Side-chain swaps in a nanobody against a Vibrionaceae Hpt domain-containing protein

Target, the Hpt domain-containing protein (possibly a single domain of it): MYVIDEHLFTKATGVTYQSPQGLLFRQIAVRSLQKIEQDIPHSQELTKQLAHKVKGIALSCGMSDIARICSKVESYDRVINAKIAKNILSNKVKVMIQLCES

Starting nanobody: QVQLVESGGGPVEAGGSLRLSCAASGRTSSSLVLAWFRQAPGKEREFLSVLFWSDGTTSIADSVKGRFTMSRDPAKITVYLQMNGLKPEDTAVYYCAAVRNPLASLTQGRPLDFDWGQGTQVTVSS

Computed backbone of the complex, before any changes:
Amino acid sequence: MYVIDEHLFTKATGVTYQSPQGLLFRQIAVRSLQKIEQDIPHSQELTKQLAHKVKGIALSCGMSDIARICSKVESYDRVINAKIAKNILSNKVKVMIQLCES
Amino acid sequence: QVQLVESGGGPVEAGGSLRLSCAASGRTSSSLVLAWFRQAPGKEREFLSVLFWSDGTTSIADSVKGRFTMSRDPAKITVYLQMNGLKPEDTAVYYCAAVRNPLASLTQGRPLDFDWGQGTQVTVSS
């Protein structure tokens, strides 16, 4: 089960999760994640670069468990497993959007 | 810094409409994010809507969805808040805000940098 750590959110963003500025931050995060979801690349190298960006967003939103999963995708380097890495990243991006929207 | 000037506020009768404007100038960019907030007397500031300048997409807070819409003038850096079906509960100071470098903040864990307008008063009489 994935949750947002509101303390980590405040530490990273400088605003509290439920504040009006926190709501704006989460809308910005959702929009960025939606664009990433539309454009997850076929290339293993580009997928790893995108996993790094998604990890940064997860840390900023207080989603440390998802950030850890993104780190594993970032370190993955086998061609056969690139499709699996892409699917994991896509699924976690969808979860992150749902968490920012709730 | 981004300078923001709101206009279009004033008195209005319940059920009426107003269109607020926010003109942005200064250190702007195509990645600018513009938002509307409001603050009623004695209440916490409330997020209303956001517009992403790069593609004009918007999001509206559930509390005003269906009554308020946000739009832009693509010829200049100006955003609007169209407010229909106004209620006395909408009485507040309405603020425009700009967020600089939102992508850098998101991906690098840096705080958002907000620029605020001075606000425009909307007063809805019953």

The site was mostly helical. Target Leu24, Phe25 and Ile28 formed a hydrophobic patch, bordered by polar Gln21, Gln27 and Ser60 and by basic Arg31 and Lys35. The nanobody's framework covered target Pro20 and Leu24, CDR1 met Leu24 and Ile28, CDR2 faced Gln27 and the basic pair, and CDR3 reached across Phe25 to Thr13 and Ser60.

Structures and outcomes alike were computed predictions, not assay measurements. Numbering is sequential along each chain, without an antibody scheme. Every swap was made in the nanobody, starting from the best design so far, called the baseline.

1. Ser59His changed a CDR2 serine that hydrogen-bonded to target Gln27. The modelled interaction got stronger, and the mutant became the baseline. His59 kept the hydrogen bond and also packed against the glutamine, so the ring probably added contact surface without sacrificing the polar interaction.

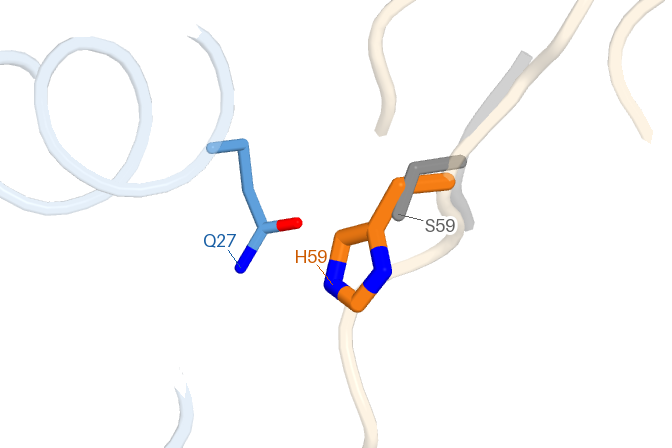
Ser59His beside target Gln27, with the old side chain in gray, the new one in orange and target residues in blue. The close-ups each come from a single predicted structure, whose polar contacts are dashed; only those that persist from model to model count as bonds in the text.

2. Phe52Leu + Arg110Gln replaced a CDR2 ring lying against target Ile28 and Arg31, and a CDR3 arginine that grazed target Ala12 and Phe25. Predicted affinity fell sharply, and the baseline stood. The complex could not be modelled with confidence. Losing the ring was a plausible cause, but the two swaps could not be separated.

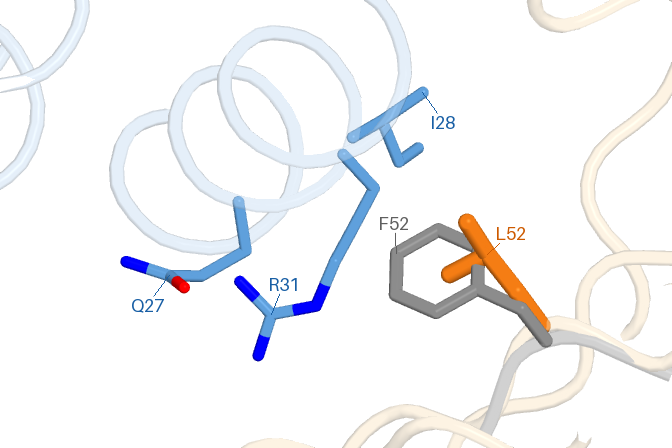
Phe52Leu with target Gln27, Ile28 and Arg31.

3. Ala35Phe enlarged a CDR1 residue that touched target Leu24. The mutant came out far behind in the prediction and was dropped. No reliable binding arrangement emerged. The alanine methyl probably occupied a space too tight for a phenyl ring.

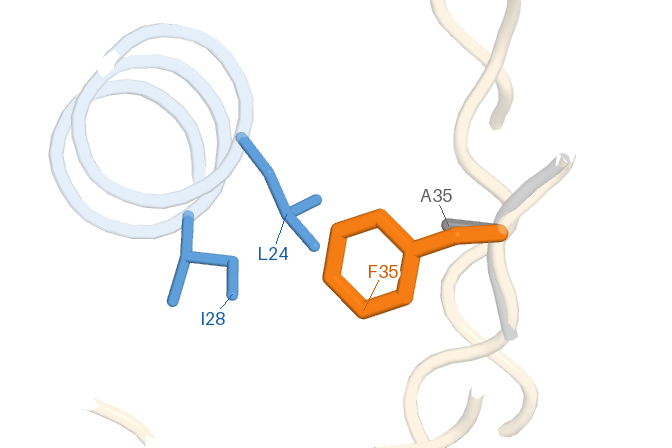
Ala35Phe overlaid on the baseline pose, with target Leu24 and Ile28.

4. In Thr57Asn + Leu106Val, the CDR2 threonine had only brushed target Arg31, while the CDR3 leucine had contacted target Phe25, Ile28 and Ala29, its backbone hydrogen-bonded to target Ser60. The result was a predicted gain, and both swaps were carried forward. Val106 kept those contacts and, along with binder Thr107, reached target Ile57. Asn57 packed against target Arg31, which lost its hydrogen bond to binder Ser54. The shorter valine may have let CDR3 settle closer, though either swap could have supplied the gain.

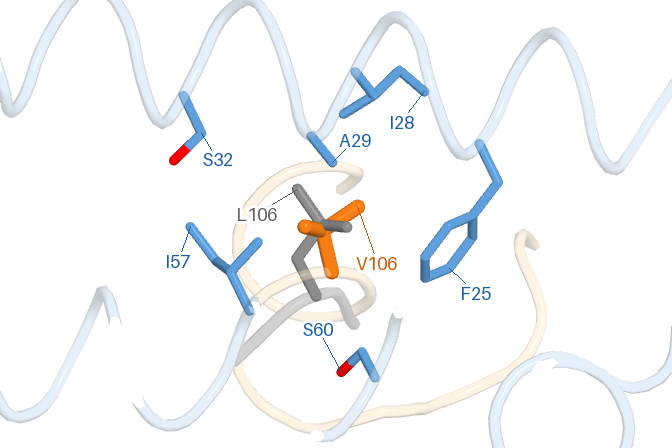
Leu106Val among target Phe25, Ile28, Ala29, Ser32, Ile57 and Ser60.

5. Val33Leu + Val106Asn altered a CDR1 contact with target Ile28 and the valine lodged among target Phe25, Ile28, Ala29 and Ile57. The mutant ranked lower and was set aside. Leu33 still met target Ile28, but Asn106 had no stable contact, and binder Pro102 and Leu103 now touched target Phe25. A polar amide probably suited this hydrophobic patch poorly, although Leu33 may have contributed.

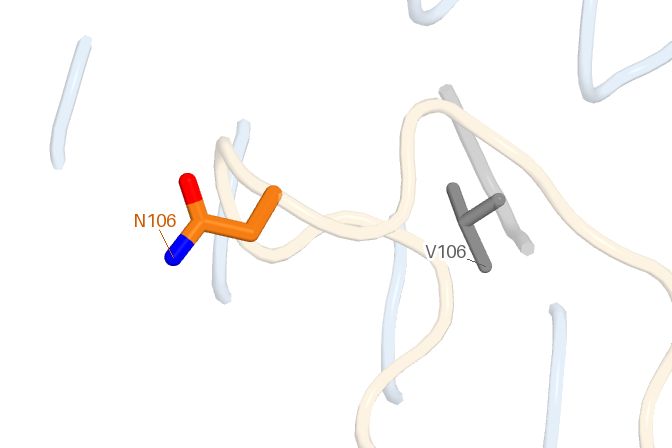
Val106Asn, with the baseline nanobody overlaid on the mutant's pose.

6. Phe52Tyr + Leu103Phe changed the ring on target Ile28 and Arg31, and a CDR3 leucine that skimmed target Ser32. The prediction hardly moved, so the baseline stayed. Tyr52 hydrogen-bonded to the backbone of target Gln27 and remained against Arg31, while Phe103 met target Ile28 and Arg31. Binder Val33, Ala35 and Phe47 lost hydrophobic contacts, which may have cancelled the additions.

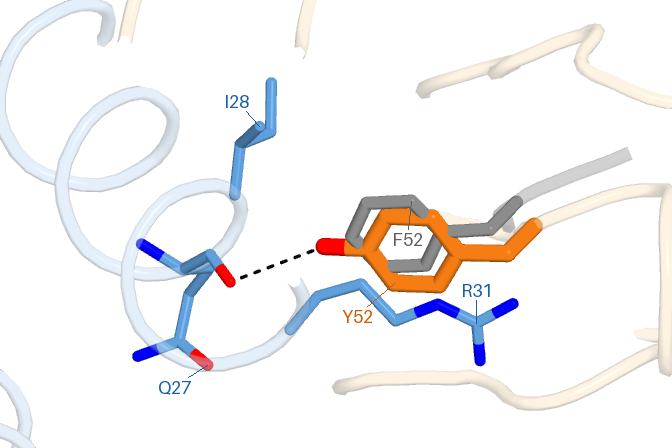
Phe52Tyr with target Gln27, Ile28 and Arg31.

7. Ser105Leu replaced a CDR3 serine in marginal contact with target Phe25 and Ser60. A large predicted loss followed, and the swap was not kept. The nanobody could not be placed reliably, so contacts offered no explanation. Crowding within this version of CDR3 was one possibility.

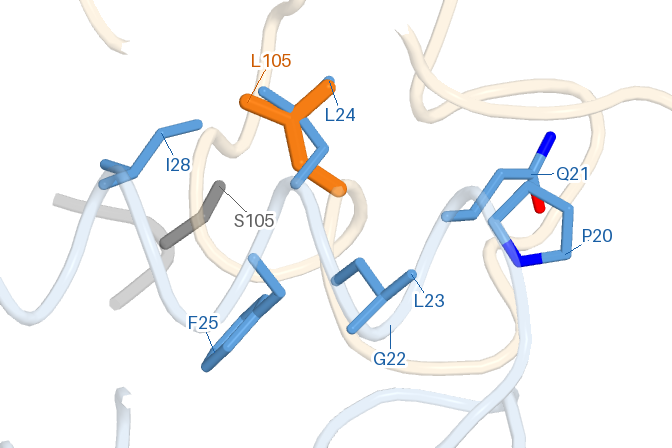
Ser105Leu overlaid on the baseline pose, with target Pro20 through Phe25 and Ile28.

8. Val33Ile + Phe52Leu changed two residues resting on target Ile28, the phenylalanine also touching target Arg31. The modelled interaction got much weaker, and neither swap was retained. Ile33 held its contact, but Leu52 reached only target Arg31, and binder Ala35, Phe47 and Asn57 lost packing as well. A second large loss with Leu52 suggested that the ring mattered, although that swap had a partner both times.

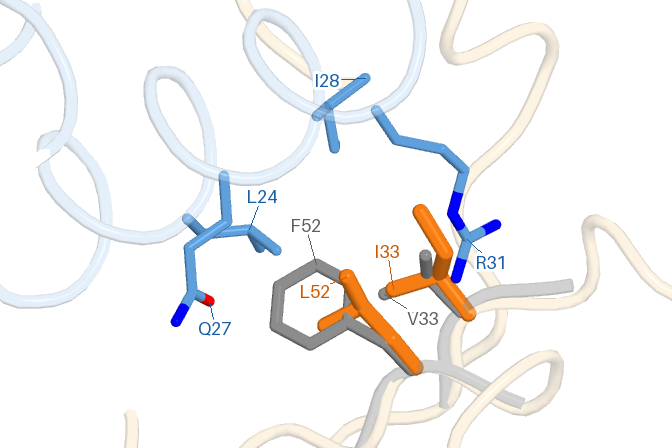
Val33Ile + Phe52Leu with target Leu24, Gln27, Ile28 and Arg31, the baseline nanobody overlaid on the mutant's pose.

9. Ser105Met + Gly109Trp enlarged the serine that grazed target Phe25 and Ser60, and a CDR3 glycine whose backbone hydrogen-bonded to target Ser60. The mutant ranked far lower and was discarded. It gave no trustworthy model of the complex. Two bulky side chains may have been more than the loop could accommodate.

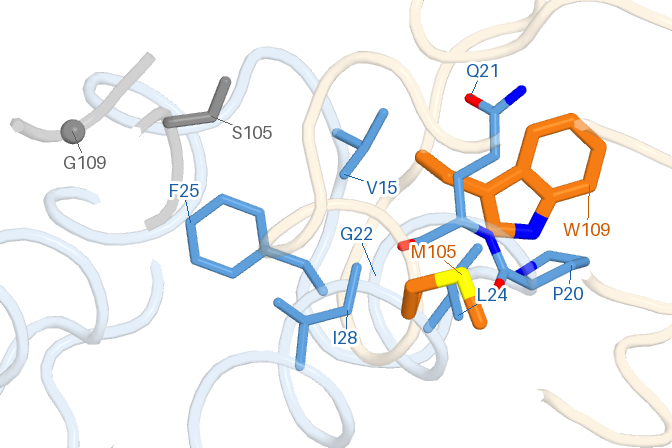
Ser105Met + Gly109Trp overlaid on the baseline pose, with target residues including Gln21, Leu24, Phe25 and Ile28.

10. Asp113Lys + Phe114Leu reversed a CDR3 charge that had no stable target contact and removed a ring lying on target Gln21 and Leu24. Predicted affinity rose, making this the new baseline. Lys113 also lacked a stable partner, Leu114 touched only target Gln21, and binder Val99 gained contact with target Ile28. The smaller side chain may have let the loop sit better, but an indirect effect of the charge was also possible.

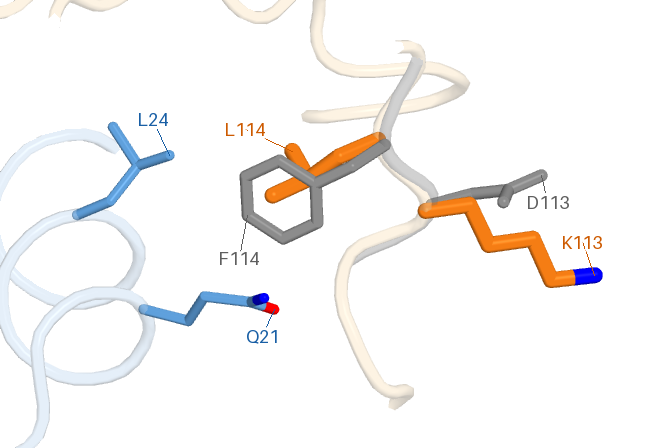
Asp113Lys + Phe114Leu with target Gln21 and Leu24.

11. Pro111Ser + Leu114Tyr changed CDR3 residues packed against target Thr13 and Gln21, respectively. The pair came out behind in the prediction and was dropped. Ser111 hydrogen-bonded to the backbone of target Thr13, and Tyr114 reached target Gln21 and Leu24. Losing proline's rigidity or restoring a ring at 114 may have outweighed those contacts.

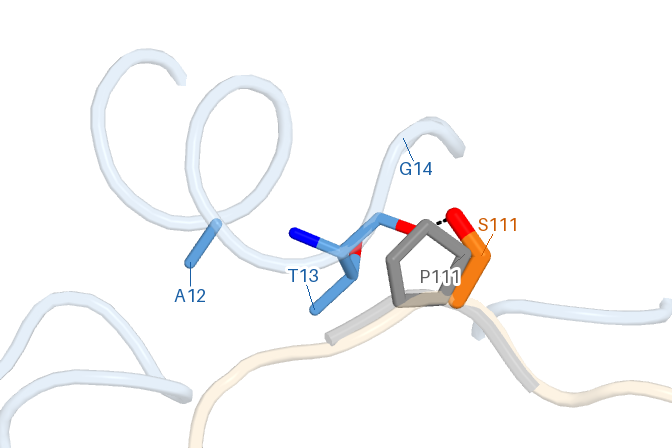
Pro111Ser beside target Ala12, Thr13 and Gly14.

12. Ser105Leu was tried on the newer baseline, where the serine still only brushed target Phe25 and Ser60. Predicted affinity was about unchanged, and the serine stayed. Leu105 packed against target Phe25 and binder Leu112 gained contacts with target Thr13 and Gln21, but binder Val99 and Pro102 left target Ile28. The contrast with mutant 7 suggested that the swaps at 113 and 114 had made the loop more tolerant of leucine here.

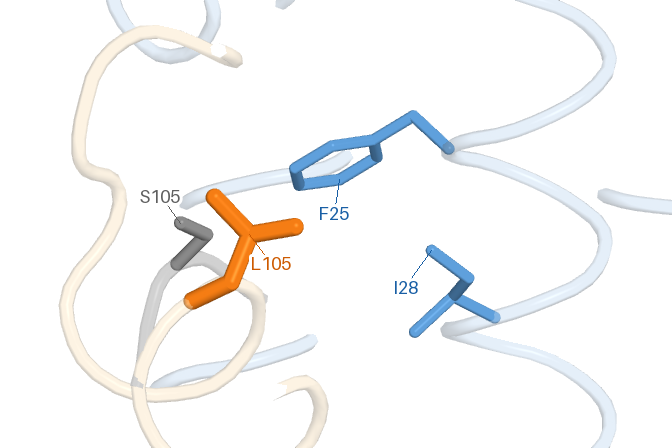
Ser105Leu with target Phe25 and Ile28.

13. Thr107Ser + Leu114Phe trimmed a CDR3 threonine resting on target Ile57 and restored the original ring at the position touching target Gln21. The modelled interaction weakened, leaving the baseline in place. Ser107 only skimmed the target, Phe114 regained target Leu24, and binder Phe47 lost target Gln27. The missing methyl, the returning ring or both could have been responsible.

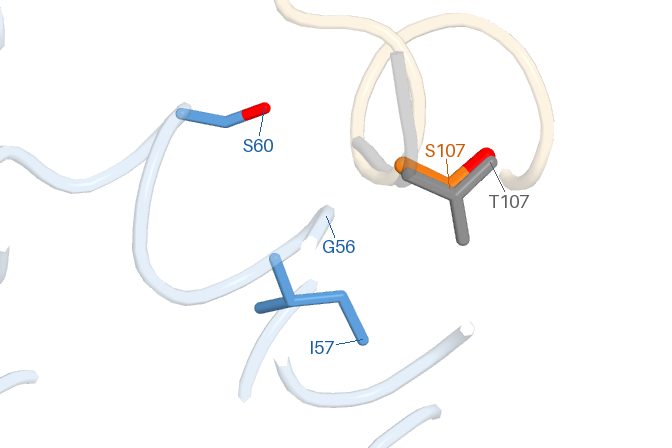
Thr107Ser near target Gly56, Ile57 and Ser60.

14. Asn57Gln + Gly109Val lengthened the amide lying against target Arg31 and replaced the glycine bonded to target Ser60. The mutant ranked about level and was not adopted. Gln57 hydrogen-bonded to target Arg31, while Val109 traded the backbone bond for packing against target Ala12 and Leu59. Other contacts came and went, apparently in balance.

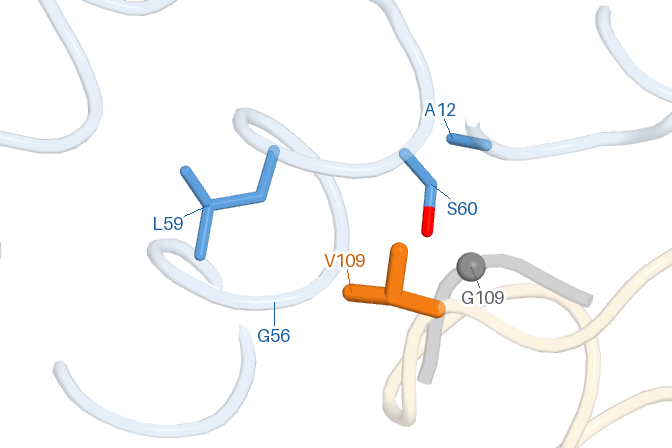
Gly109Val among target Ala12, Gly56, Leu59 and Ser60.

15. Asn57Glu + Leu114Tyr changed the residues lying against target Arg31 and Gln21, respectively. Predicted affinity fell steeply, and the baseline held. Glu57 formed a salt bridge with target Arg31, binder Asp55 replaced Ser54 as the partner of target Lys35, and Tyr114 touched target Gln21 and Leu24. These favorable-looking contacts did not explain the loss.

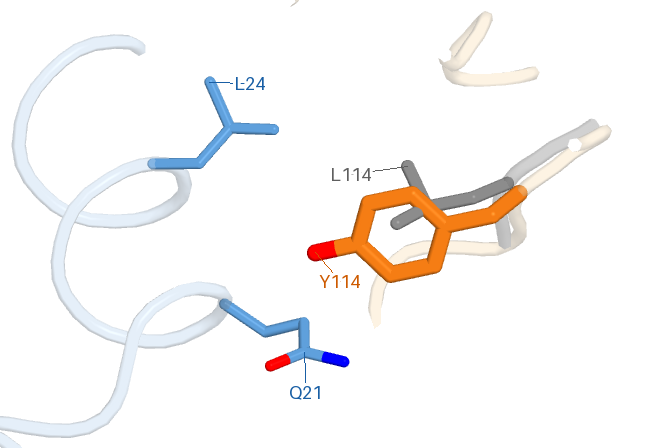
Leu114Tyr with target Gln21 and Leu24.

16. Asn57Asp + Leu114Tyr put a shorter acid at the contact with target Arg31 and the same ring at the contact with target Gln21. It finished far behind in the prediction and was dropped. The corresponding salt bridges formed, and binder Val99 lost target Ile28. Both acidic mutants lost more than mutant 11, which shared Tyr114, hinting that an acid at 57 carried its own cost. Stripping water from a carboxylate can cost more than a salt bridge returns.

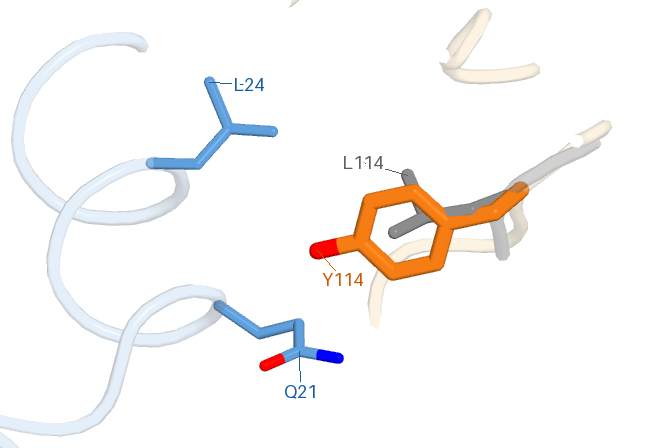
Leu114Tyr beside target Gln21 and Leu24.

17. Phe52Val + Ser54Thr replaced the ring on target Ile28 and Arg31, and a CDR2 serine that by then hydrogen-bonded to target Lys35. The outcome was a predicted loss, so neither was kept. Val52 touched only target Arg31, and Thr54 had no lasting contact. Either missing interaction could have mattered. The loss was milder than with the Leu52 mutants, so side-chain size at 52 alone did not set the ranking.

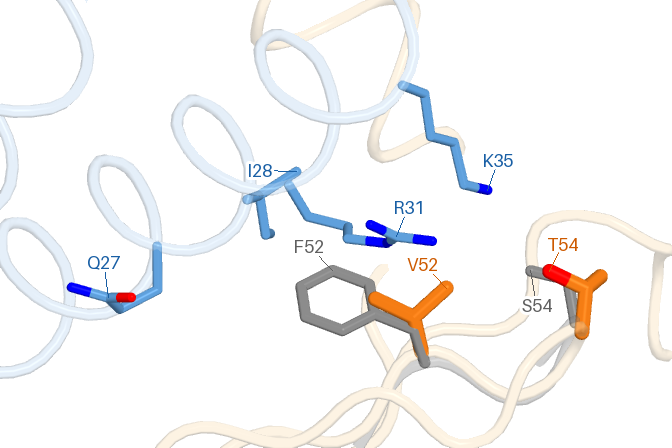
Phe52Val + Ser54Thr with target Gln27, Ile28, Arg31 and Lys35.

18. Ala35Tyr + Val99Ile enlarged residues touching target Leu24 and Ile28, respectively. The modelled interaction became far weaker, and the baseline remained. No dependable pose was found. Since Ala35Phe alone had done the same, crowding by the ring was the likelier cause.

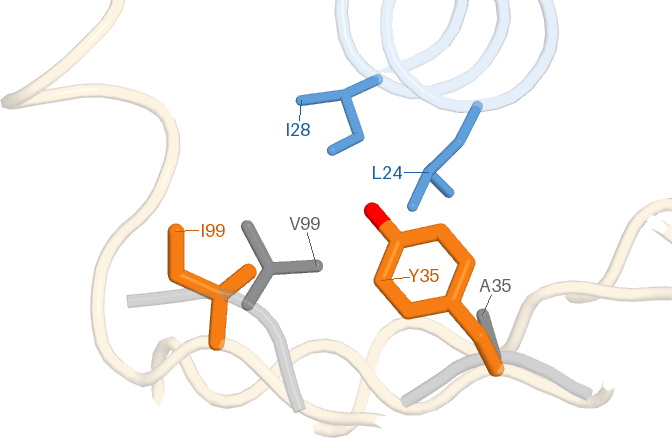
Ala35Tyr + Val99Ile overlaid on the baseline pose, with target Leu24 and Ile28.

19. Asn57Ser + Leu112Glu changed the amide against target Arg31 and a CDR3 leucine spanning target Leu24, Phe25 and Ile28. The mutant ranked lower and was not kept. Ser57 hydrogen-bonded to target Arg31, but Glu112 merely grazed target Thr13 and Phe25. Replacing nonpolar cover with a charge at the hydrophobic patch was the probable cost, though it was not tested alone.

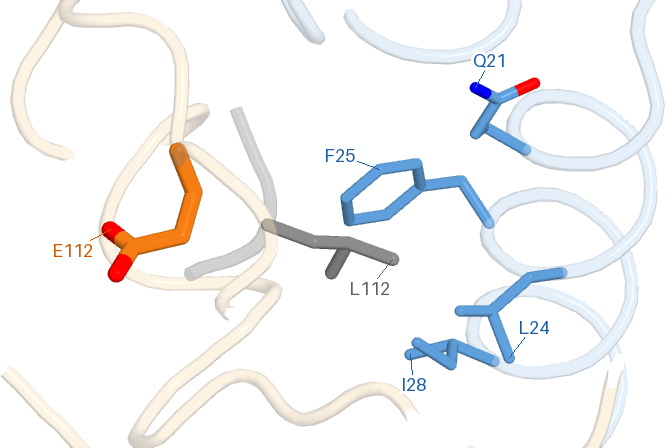
Leu112Glu with target Gln21, Leu24, Phe25 and Ile28.

The best design was mutant 10, carrying Thr57Asn + Ser59His + Leu106Val + Asp113Lys + Phe114Leu. It ranked far above the starting nanobody, and its interface was predicted with confidence.

Final sequence: QVQLVESGGGPVEAGGSLRLSCAASGRTSSSLVLAWFRQAPGKEREFLSVLFWSDGNTHIADSVKGRFTMSRDPAKITVYLQMNGLKPEDTAVYYCAAVRNPLASVTQGRPLKLDWGQGTQVTVSS

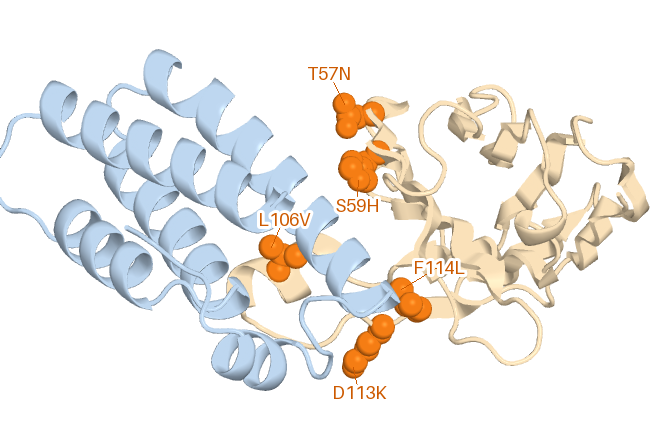
The whole final complex, with the target in pale blue, the nanobody in pale orange and side chains that differ from the start as orange spheres.

The predictions favored nonpolar cover over target Leu24, Phe25 and Ile28. In the binder, this came from Val33, a small Ala35, Phe37, Phe47, Val50 and an aromatic ring at 52, together with Val99, Pro102, Val106 and Leu112 in CDR3. Binder Thr107 extended the packing to target Ile57. At the polar border, they favored His59 against target Gln27, a neutral amide at binder position 57 beside the salt bridge from binder Asp55 to target Arg31, and Leu114, accompanied by Lys113, against target Gln21. Only His59 was shown to give a predicted gain by itself.

The clearest thing to avoid in the binder was a ring at 35. Paired swaps also argued against aliphatic residues at 52, polar or charged ones at 106 and 112, acids at 57 and rings at 114. Bulk at 105 was neutral at best and depended on the rest of the loop. Extra hydrogen bonds and salt bridges did not reliably raise predicted affinity, and the mutants that advanced all kept the target's hydrophobic patch covered.